# Side-chain replacements in a minibinder against a DUF2171 domain-containing protein

The binder covers a patch of strands, with adjoining helices and a loop, on a DUF2171 domain-containing protein from Moraxellaceae. Tryptophan, methionine and phenylalanine give the patch a hydrophobic center, and polar and charged residues line its rim.

Target sequence, possibly one domain of the protein: MDLAEQLAVFAEKGNQQRIHLTDGRTLQGWIMEIREDDLLMSTGFSEKQGKDDWIPFTSIHLDQLQYWDTQQSLWAPFTIDPQ

Starting minibinder, 94 residues: SRPMTPEERARDAEYAEQFIGAAGEKIAEARRRGESAEALFAKLLRLLREASRYLSPEKLYALVEFILQHAGLSLEQRRELRQALRRIVERMAQ

This is the structural model for those sequences.
Amino acid sequence: MDLAEQLAVFAEKGNQQRIHLTDGRTLQGWIMEIREDDLLMSTGFSEKQGKDDWIPFTSIHLDQLQYWDTQQSLWAPFTIDPQ
Amino acid sequence: SRPMTPEERARDAEYAEQFIGAAGEKIAEARRRGESAEALFAKLLRLLREASRYLSPEKLYALVEFILQHAGLSLEQRRELRQALRRIVERMAQ
């Protein structure tokens, strides 16, 4: 599975996703779209800041993907398989 | 657009509670009955459109966040929900 396909699987995990960016930001919310080299992340509709960002895959720490596991009430890791 | 009165804000919050409760009931019923994800999503979209007649944009955003948090939507369904919300809010701004 290529990276975009694996991130699409990640986007279907849990009812929220959390990603950590190489610039130090942590984004938590919902992945809304996956493209070949980036994804659209919405971090909240009721917050005052701009909430929809296109995030390049190269700016994501791919070893730090997390989703909210409602069964365990915790942030669980999601692992990208190396090519 | 003018600020809402305290009475209008209270009514908006009361309606929001009712619509969020209704969304929760539909999600719970779908789980009990084994309803398809597609059928549940269609009901939630209808609920959103009806809620737009009563709720402020702020409360519509809250309803959508509740749905995103609890309904287990597919990526495509999340995209559709976002698009529907954007269209509704754009019309309210006119």

All structures here are computed, and each effect on binding comes from a computational assessment of the interface, not from an experiment.

The starting binder meets the target with helices 3 and 4. On helix 3, Tyr61, Val64, Glu65 and Leu68 gather around target Phe45. On helix 4, Leu75, Arg78 and Arg82 lie along target Met32. Each mutant is built on and compared with the working design, the best sequence up to that point.

Mutant 1. R82H replaces a helix 4 arginine that rests against target Met32 and Leu40 and forms a salt bridge with target Asp52. The modelled interface improves, and His82 enters the working design. The histidine keeps the Met32 contact and hydrogen-bonds to Asp52, while binder Tyr61 gains a hydrogen bond to the backbone of target Gly50. A compact partner for Asp52 may let the binder settle better against the nearby target loop.

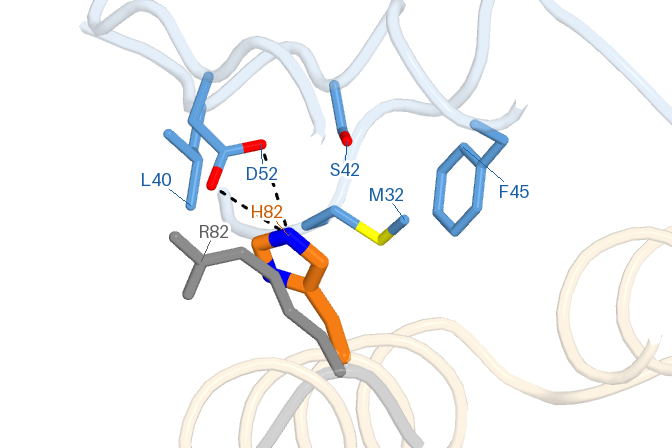
R82H, with the old side chain in gray, the new one in orange, and target Met32, Leu40, Ser42, Phe45 and Asp52 in blue. Dashes in these pictures mark polar contacts in a single prediction; the description keeps to bonds found in a majority of the models.

Mutant 2. Q69E puts a negative charge on helix 3, where the glutamine touches target Trp30 and has a backbone hydrogen bond with target Asn15. Predicted binding is weaker, so Gln69 stays. The glutamate only grazes target Asn15, Gln16 and Trp30, and binder Tyr61 loses its hydrogen bond to target Gly50. The new charge sits one helical turn from binder Glu65, and repulsion between them may unsettle this edge of the interface.

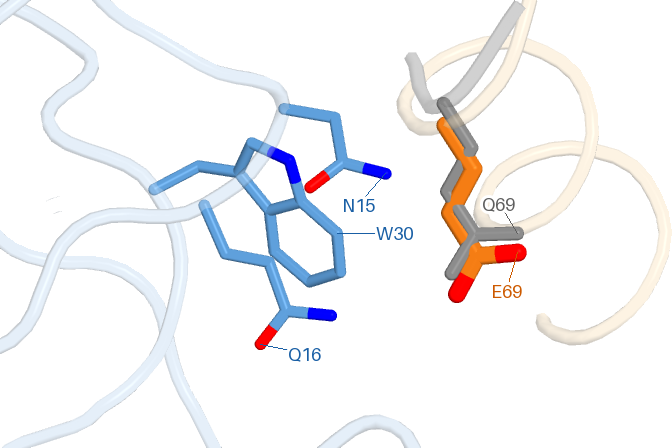
Q69E beside target Asn15, Gln16 and Trp30.

Mutant 3. L75I/R86H alters helix 4 in two places. Leu75 contacts target Ala8, Ala11 and Met32 and has a backbone hydrogen bond with target Glu12, while Arg86 forms a salt bridge with target Asp52. The pair is computed to be unfavorable and is dropped. Ile75 keeps the backbone bond but shifts from the alanines toward target Ile31 and Glu33, and His86 hardly reaches Asp52. Either the β-branched shape of isoleucine or the missing salt bridge could be responsible.

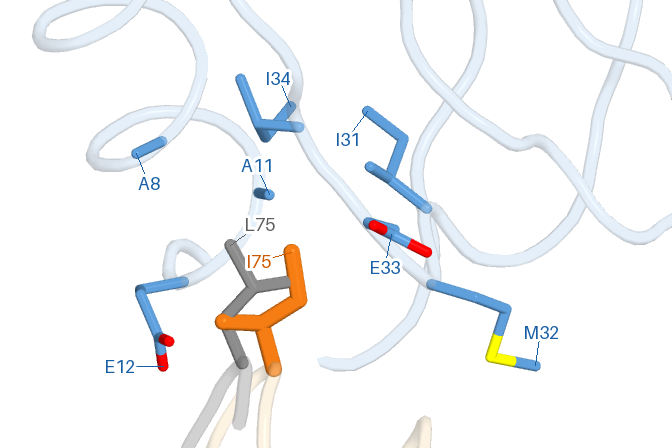
L75I among target Ala8, Ala11, Glu12, Ile31, Met32 and Glu33.

Mutant 4. Y61F removes the hydroxyl from a helix 3 tyrosine that touches target Phe45, Lys48, Gln49 and Gly50 and hydrogen-bonds to the Gly50 backbone. The predicted effect is negative, and the working design keeps Tyr61. Phenylalanine holds on to Lys48 and Gln49 but loses Phe45 and Gly50. The hydroxyl probably helps seat the ring so that it spans both Phe45 and the loop.

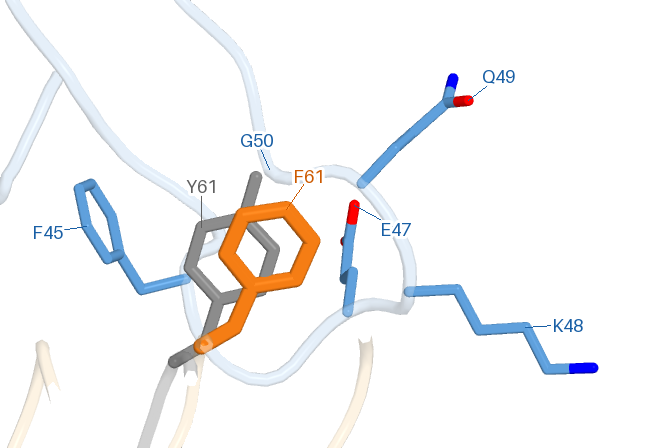
Y61F with target Phe45 and the stretch from Glu47 to Gly50.

Mutant 5. R79W/H82N changes the helix 4 residues facing two target carboxylates. Arg79 forms a salt bridge with target Glu33, and His82 touches target Met32 and hydrogen-bonds to target Asp52. The modelled interface deteriorates sharply, and neither replacement is kept. The binder cannot be placed reliably, so there are no new contacts to interpret. Trading a charge pair for a bulky indole may hurt, as may shortening the partner of Asp52, but the effects cannot be separated.

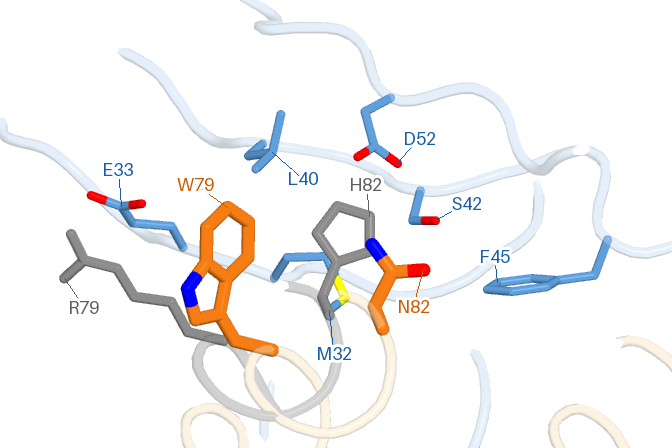
R79W/H82N with target Met32, Glu33, Leu40 and Asp52.

Mutant 6. E65G strips the side chain from a helix 3 glutamate lying against target Trp30 and Phe45. Predicted binding is stronger, and Gly65 is carried forward. The glycine makes only glancing contact with Phe45. Elsewhere, binder Leu75 gains target Ile31, binder Gln69 leaves Trp30, and binder Arg79 loses its salt bridge with target Glu33. These contacts do not readily explain the gain. Removing a carboxylate from an aromatic surface may save a desolvation cost that outweighs glycine's low helix propensity.

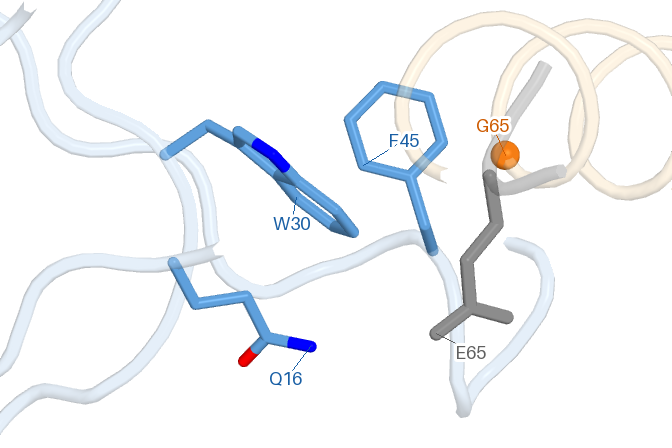
E65G near target Gln16, Trp30 and Phe45.

Mutant 7. A62V/Q69E combines replacements on helix 3, where Ala62 has no consistent target contact and Gln69 has its backbone hydrogen bond with target Asn15. The predicted effect is positive, and both join the working design. Val62 reaches target Lys48, Glu69 preserves the backbone bond, and binder Arg78 picks up target Met32 as binder Leu75 lets go of it. Valine may add useful nonpolar contact, and Glu69 no longer has an acidic neighbor at binder position 65. This mutant alone cannot apportion the credit.

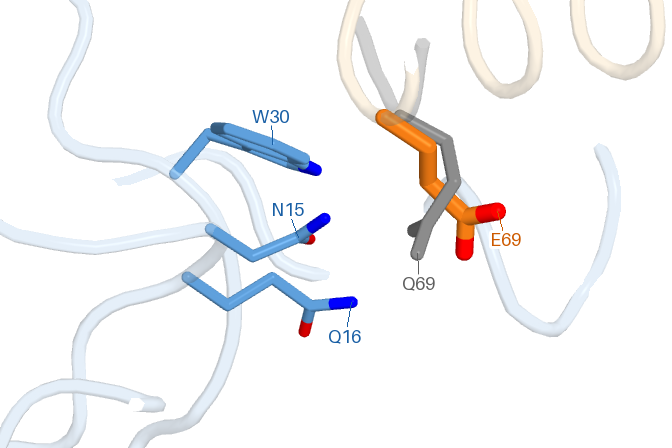
Q69E, from the A62V/Q69E pair, with target Asn15, Gln16 and Trp30.

Mutant 8. R78I replaces a helix 4 arginine that hydrogen-bonds to the backbone of target Ala11 and Ile31 and lies across target Trp30 and Met32. Predicted binding is far weaker, and Arg78 is retained. The model offers no trustworthy arrangement of the complex. Isoleucine is shorter and has no side-chain donors, so the likely cause is the loss of an anchor that grips a target helix and strand at once.

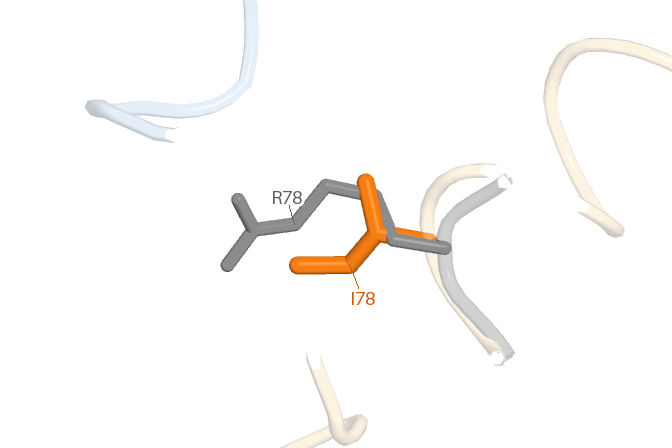
R78I, with the previous binder superimposed on the new pose.

Mutant 9. Y61R puts a flexible cation in place of the ring that spans target Phe45, Lys48, Gln49 and Gly50. The modelled interface deteriorates, leaving the working design unchanged. Arg61 touches Phe45 and hydrogen-bonds to the Lys48 backbone, but it gives up the broader loop contact, and binder Val62 loses Lys48. The new hydrogen bond apparently cannot make up for the tyrosine's fit along the loop.

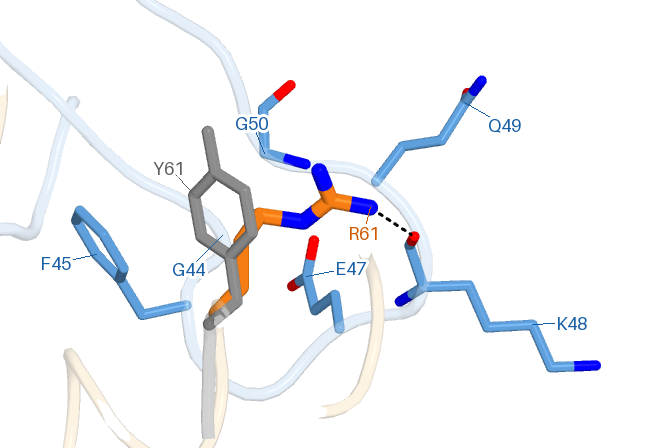
Y61R alongside target Phe45, Lys48, Gln49 and Gly50.

Mutant 10. L68D introduces a carboxylate on helix 3, where leucine sits against target Trp30 and Phe45. The replacement is computed to be strongly unfavorable and is discarded. No dependable binding geometry emerges. Aspartate would both remove hydrophobic contact and bury a charge between aromatic rings, a plausible reason for so large a predicted loss.

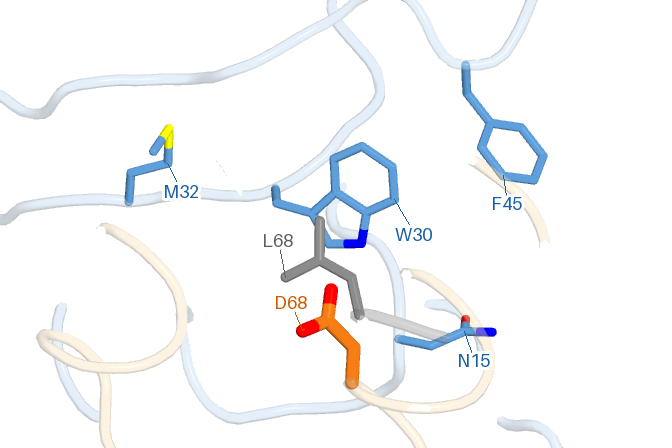
L68D with target Asn15, Trp30, Met32 and Phe45.

Mutant 11. H82R restores the starting arginine where histidine touches target Met32 and hydrogen-bonds to target Asp52. The predicted effect is large and negative, so His82 stays. Arginine recovers target Leu40 and the Asp52 salt bridge, while binder Tyr61 loses target Lys48 and binder Arg79 loses target Glu33. In line with mutant 1, the longer side chain seems to make its local contacts at the expense of the fit elsewhere.

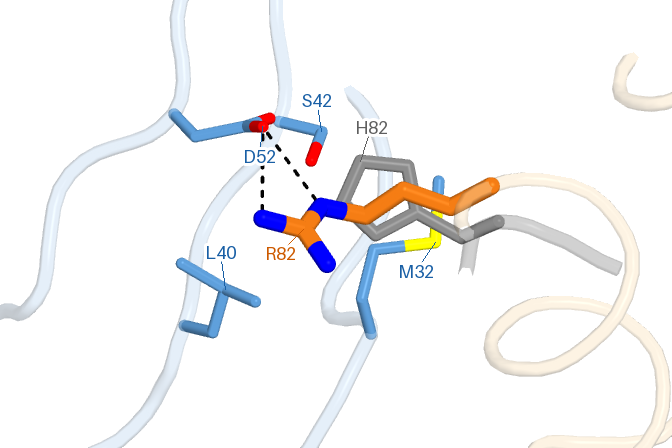
H82R next to target Met32, Leu40, Ser42 and Asp52.

Mutant 12. E69Q neutralizes the helix 3 glutamate, whose only steady contact is the backbone hydrogen bond with target Asn15. Predicted binding is weaker, and Glu69 remains. Glutamine keeps that bond and adds one to target Gln16, while binder Arg78 loses target Met32. The contacts at position 69 do not explain the result, but the comparison shows that glutamate itself helps here, in contrast to mutant 2. The preference evidently depends on the neighboring binder residues, perhaps on the absence of Glu65.

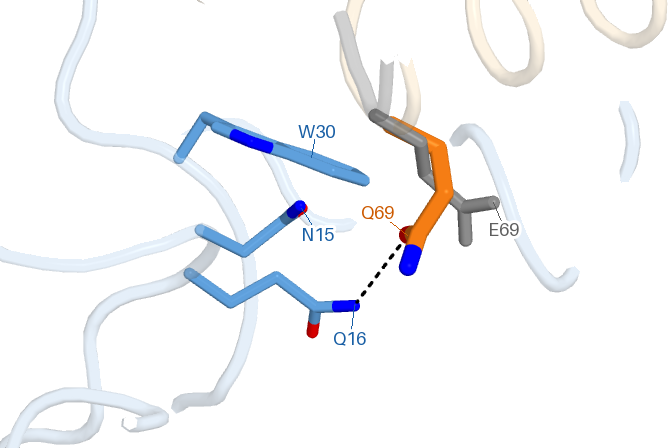
E69Q facing target Asn15, Gln16 and Trp30.

Mutant 13. Y61R/H82R places arginine on both helices, replacing the tyrosine on target Phe45 and the Lys48 to Gly50 loop, and the histidine on target Met32 and Asp52. The modelled interface deteriorates greatly, and the pair is set aside. Arg61 touches only Gly50, and binder Val62 loses Lys48, although Arg82 forms its salt bridge with Asp52. Each replacement is unfavorable alone in the models, and neither appears to compensate for the other.

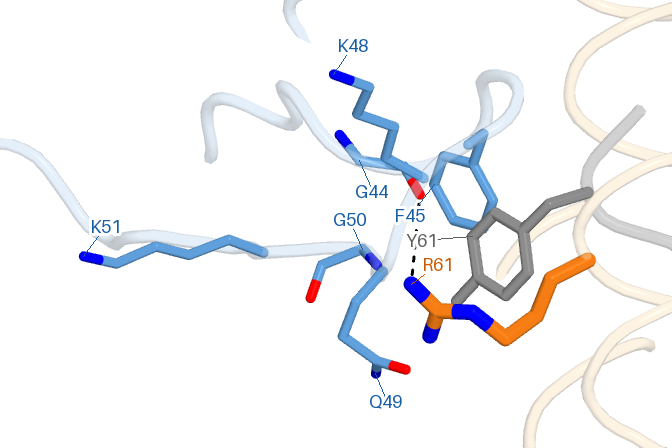
Y61R, from the Y61R/H82R pair, with target Phe45 and Lys48 through Lys51.

Mutant 14. E69Q/H82R returns two positions to their starting residues. Glu69 has the backbone bond with target Asn15, and His82 contacts target Met32 and Asp52. Predicted binding is much weaker, so the working design stands. Gln69 keeps the backbone bond, and Arg82 pairs with Asp52. Binder Val62 trades target Lys48 for a backbone hydrogen bond with target Phe45, suggesting a shift of helix 3. Judging from mutants 11 and 12, the arginine probably accounts for more of the loss.

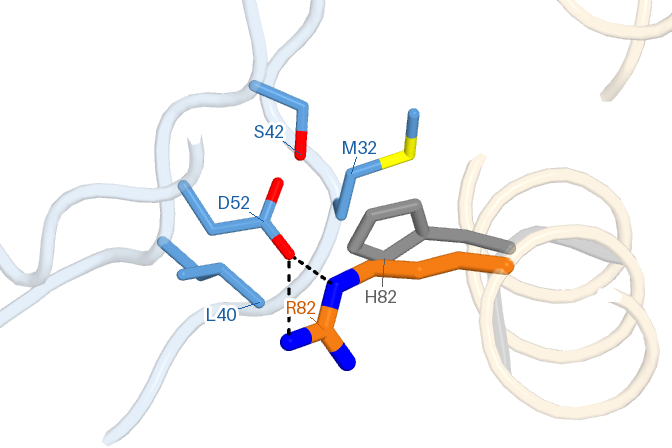
H82R, from the E69Q/H82R pair, with target Met32, Leu40, Ser42 and Asp52.

Mutant 15. L68Y/L75F exchanges two leucines for aromatics. Leu68 touches target Trp30 and Phe45, and Leu75 sits against target Ala8, Ala11 and Glu12. The combination is computed to be highly unfavorable, and both leucines stay. Both new rings reach target Met32, but Phe75 loses Ala8 and the backbone hydrogen bond with Glu12. Binder Tyr61 also leaves target Lys48 and Gln49, and binder Leu85 leaves Phe45. The added bulk may prop the helices away from the surface, though neither ring can be singled out.

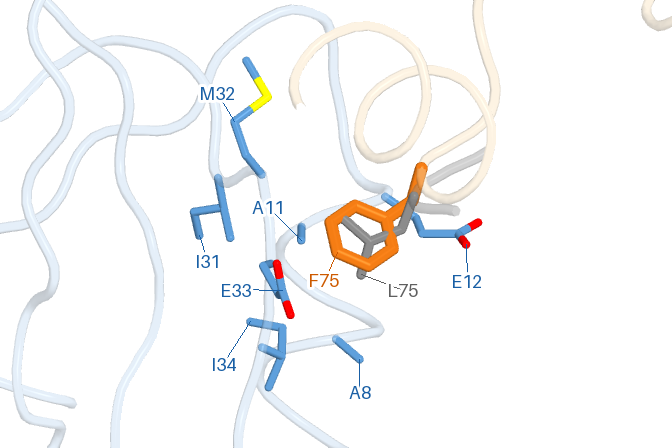
L75F among target Ala8, Ala11, Glu12 and Met32.

Mutant 16. Y61I substitutes a β-branched aliphatic residue for the tyrosine covering target Phe45, Lys48, Gln49 and Gly50. The predicted effect is strongly negative, and the replacement is not adopted. Ile61 touches target Phe45 and Ser46 but nothing from Lys48 to Gly50, and binder Arg78 loses target Met32. Hydrophobicity alone seems insufficient at a position that also needs to reach the loop.

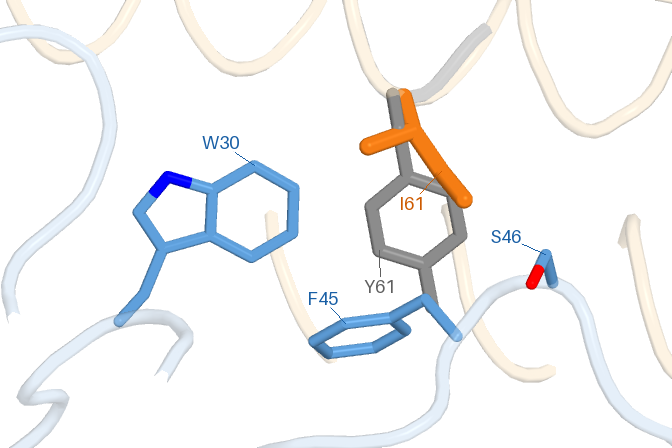
Y61I with target Trp30, Phe45 and Ser46, the previous binder overlaid on the new pose.

Mutant 17. Y61H puts a smaller polar ring where tyrosine meets target Phe45 and the Lys48 to Gly50 loop. The modelled interface deteriorates, and Tyr61 is kept. Histidine touches target Phe45, Lys48 and Gln49 and hydrogen-bonds to the Gly50 backbone. However, binder Lys59 now lies near the like charge of Lys48, and binder Arg78 loses target Met32. The shorter ring may reach the loop only by drawing the binder into a less suitable position.

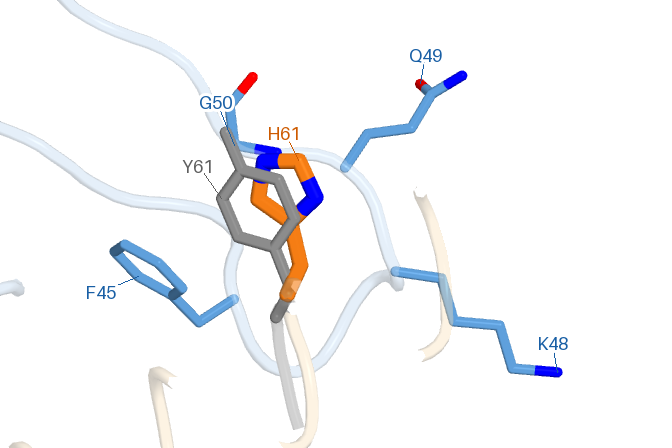
Y61H beside target Phe45, Lys48, Gln49 and Gly50.

The best design overall is mutant 7, which carries A62V/E65G/Q69E/R82H relative to the start. Its predicted binding is far stronger than that of the starting binder, and its interface is modelled with confidence.

Final sequence: SRPMTPEERARDAEYAEQFIGAAGEKIAEARRRGESAEALFAKLLRLLREASRYLSPEKLYVLVGFILEHAGLSLEQRRELHQALRRIVERMAQ

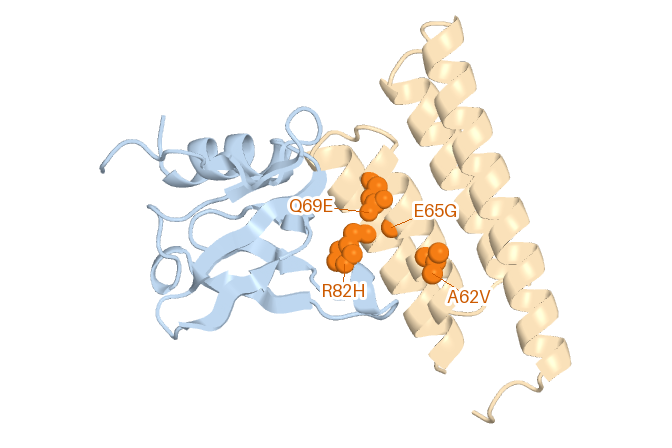
The final complex, with the target in pale blue, the binder in pale orange and the side chains that differ from the start as orange spheres.

The predictions favor a binder that covers target Trp30 and Phe45 with moderately sized nonpolar side chains: Leu68 touches both, and Val64 and Leu85 flank Phe45. Beside them, glycine is preferred to glutamate at binder position 65. At position 61, tyrosine links Phe45 to the target's Lys48 to Gly50 loop and fares better than phenylalanine, histidine, arginine or isoleucine. Binder Glu58 and Val62 also contact Lys48, although their individual worth is not established. Glutamate at binder position 69 is favored once Gly65 and Val62 are present.

On helix 4, the models favor Arg78 for its hydrogen bonds to the backbone of target Ala11 and Ile31, and the compact His82 opposite target Met32 and Asp52. Binder Leu75 against the target's Ala8 to Glu12 helix, Arg79 at target Glu33 and Arg86 at target Asp52 complete the interface, though the evidence for them comes only from paired replacements. The predictions argue against a carboxylate on the aromatic center, isoleucine at binder position 61 or 78, aromatics at 68 and 75 together, and arginine at 82, despite the salt bridge it offers.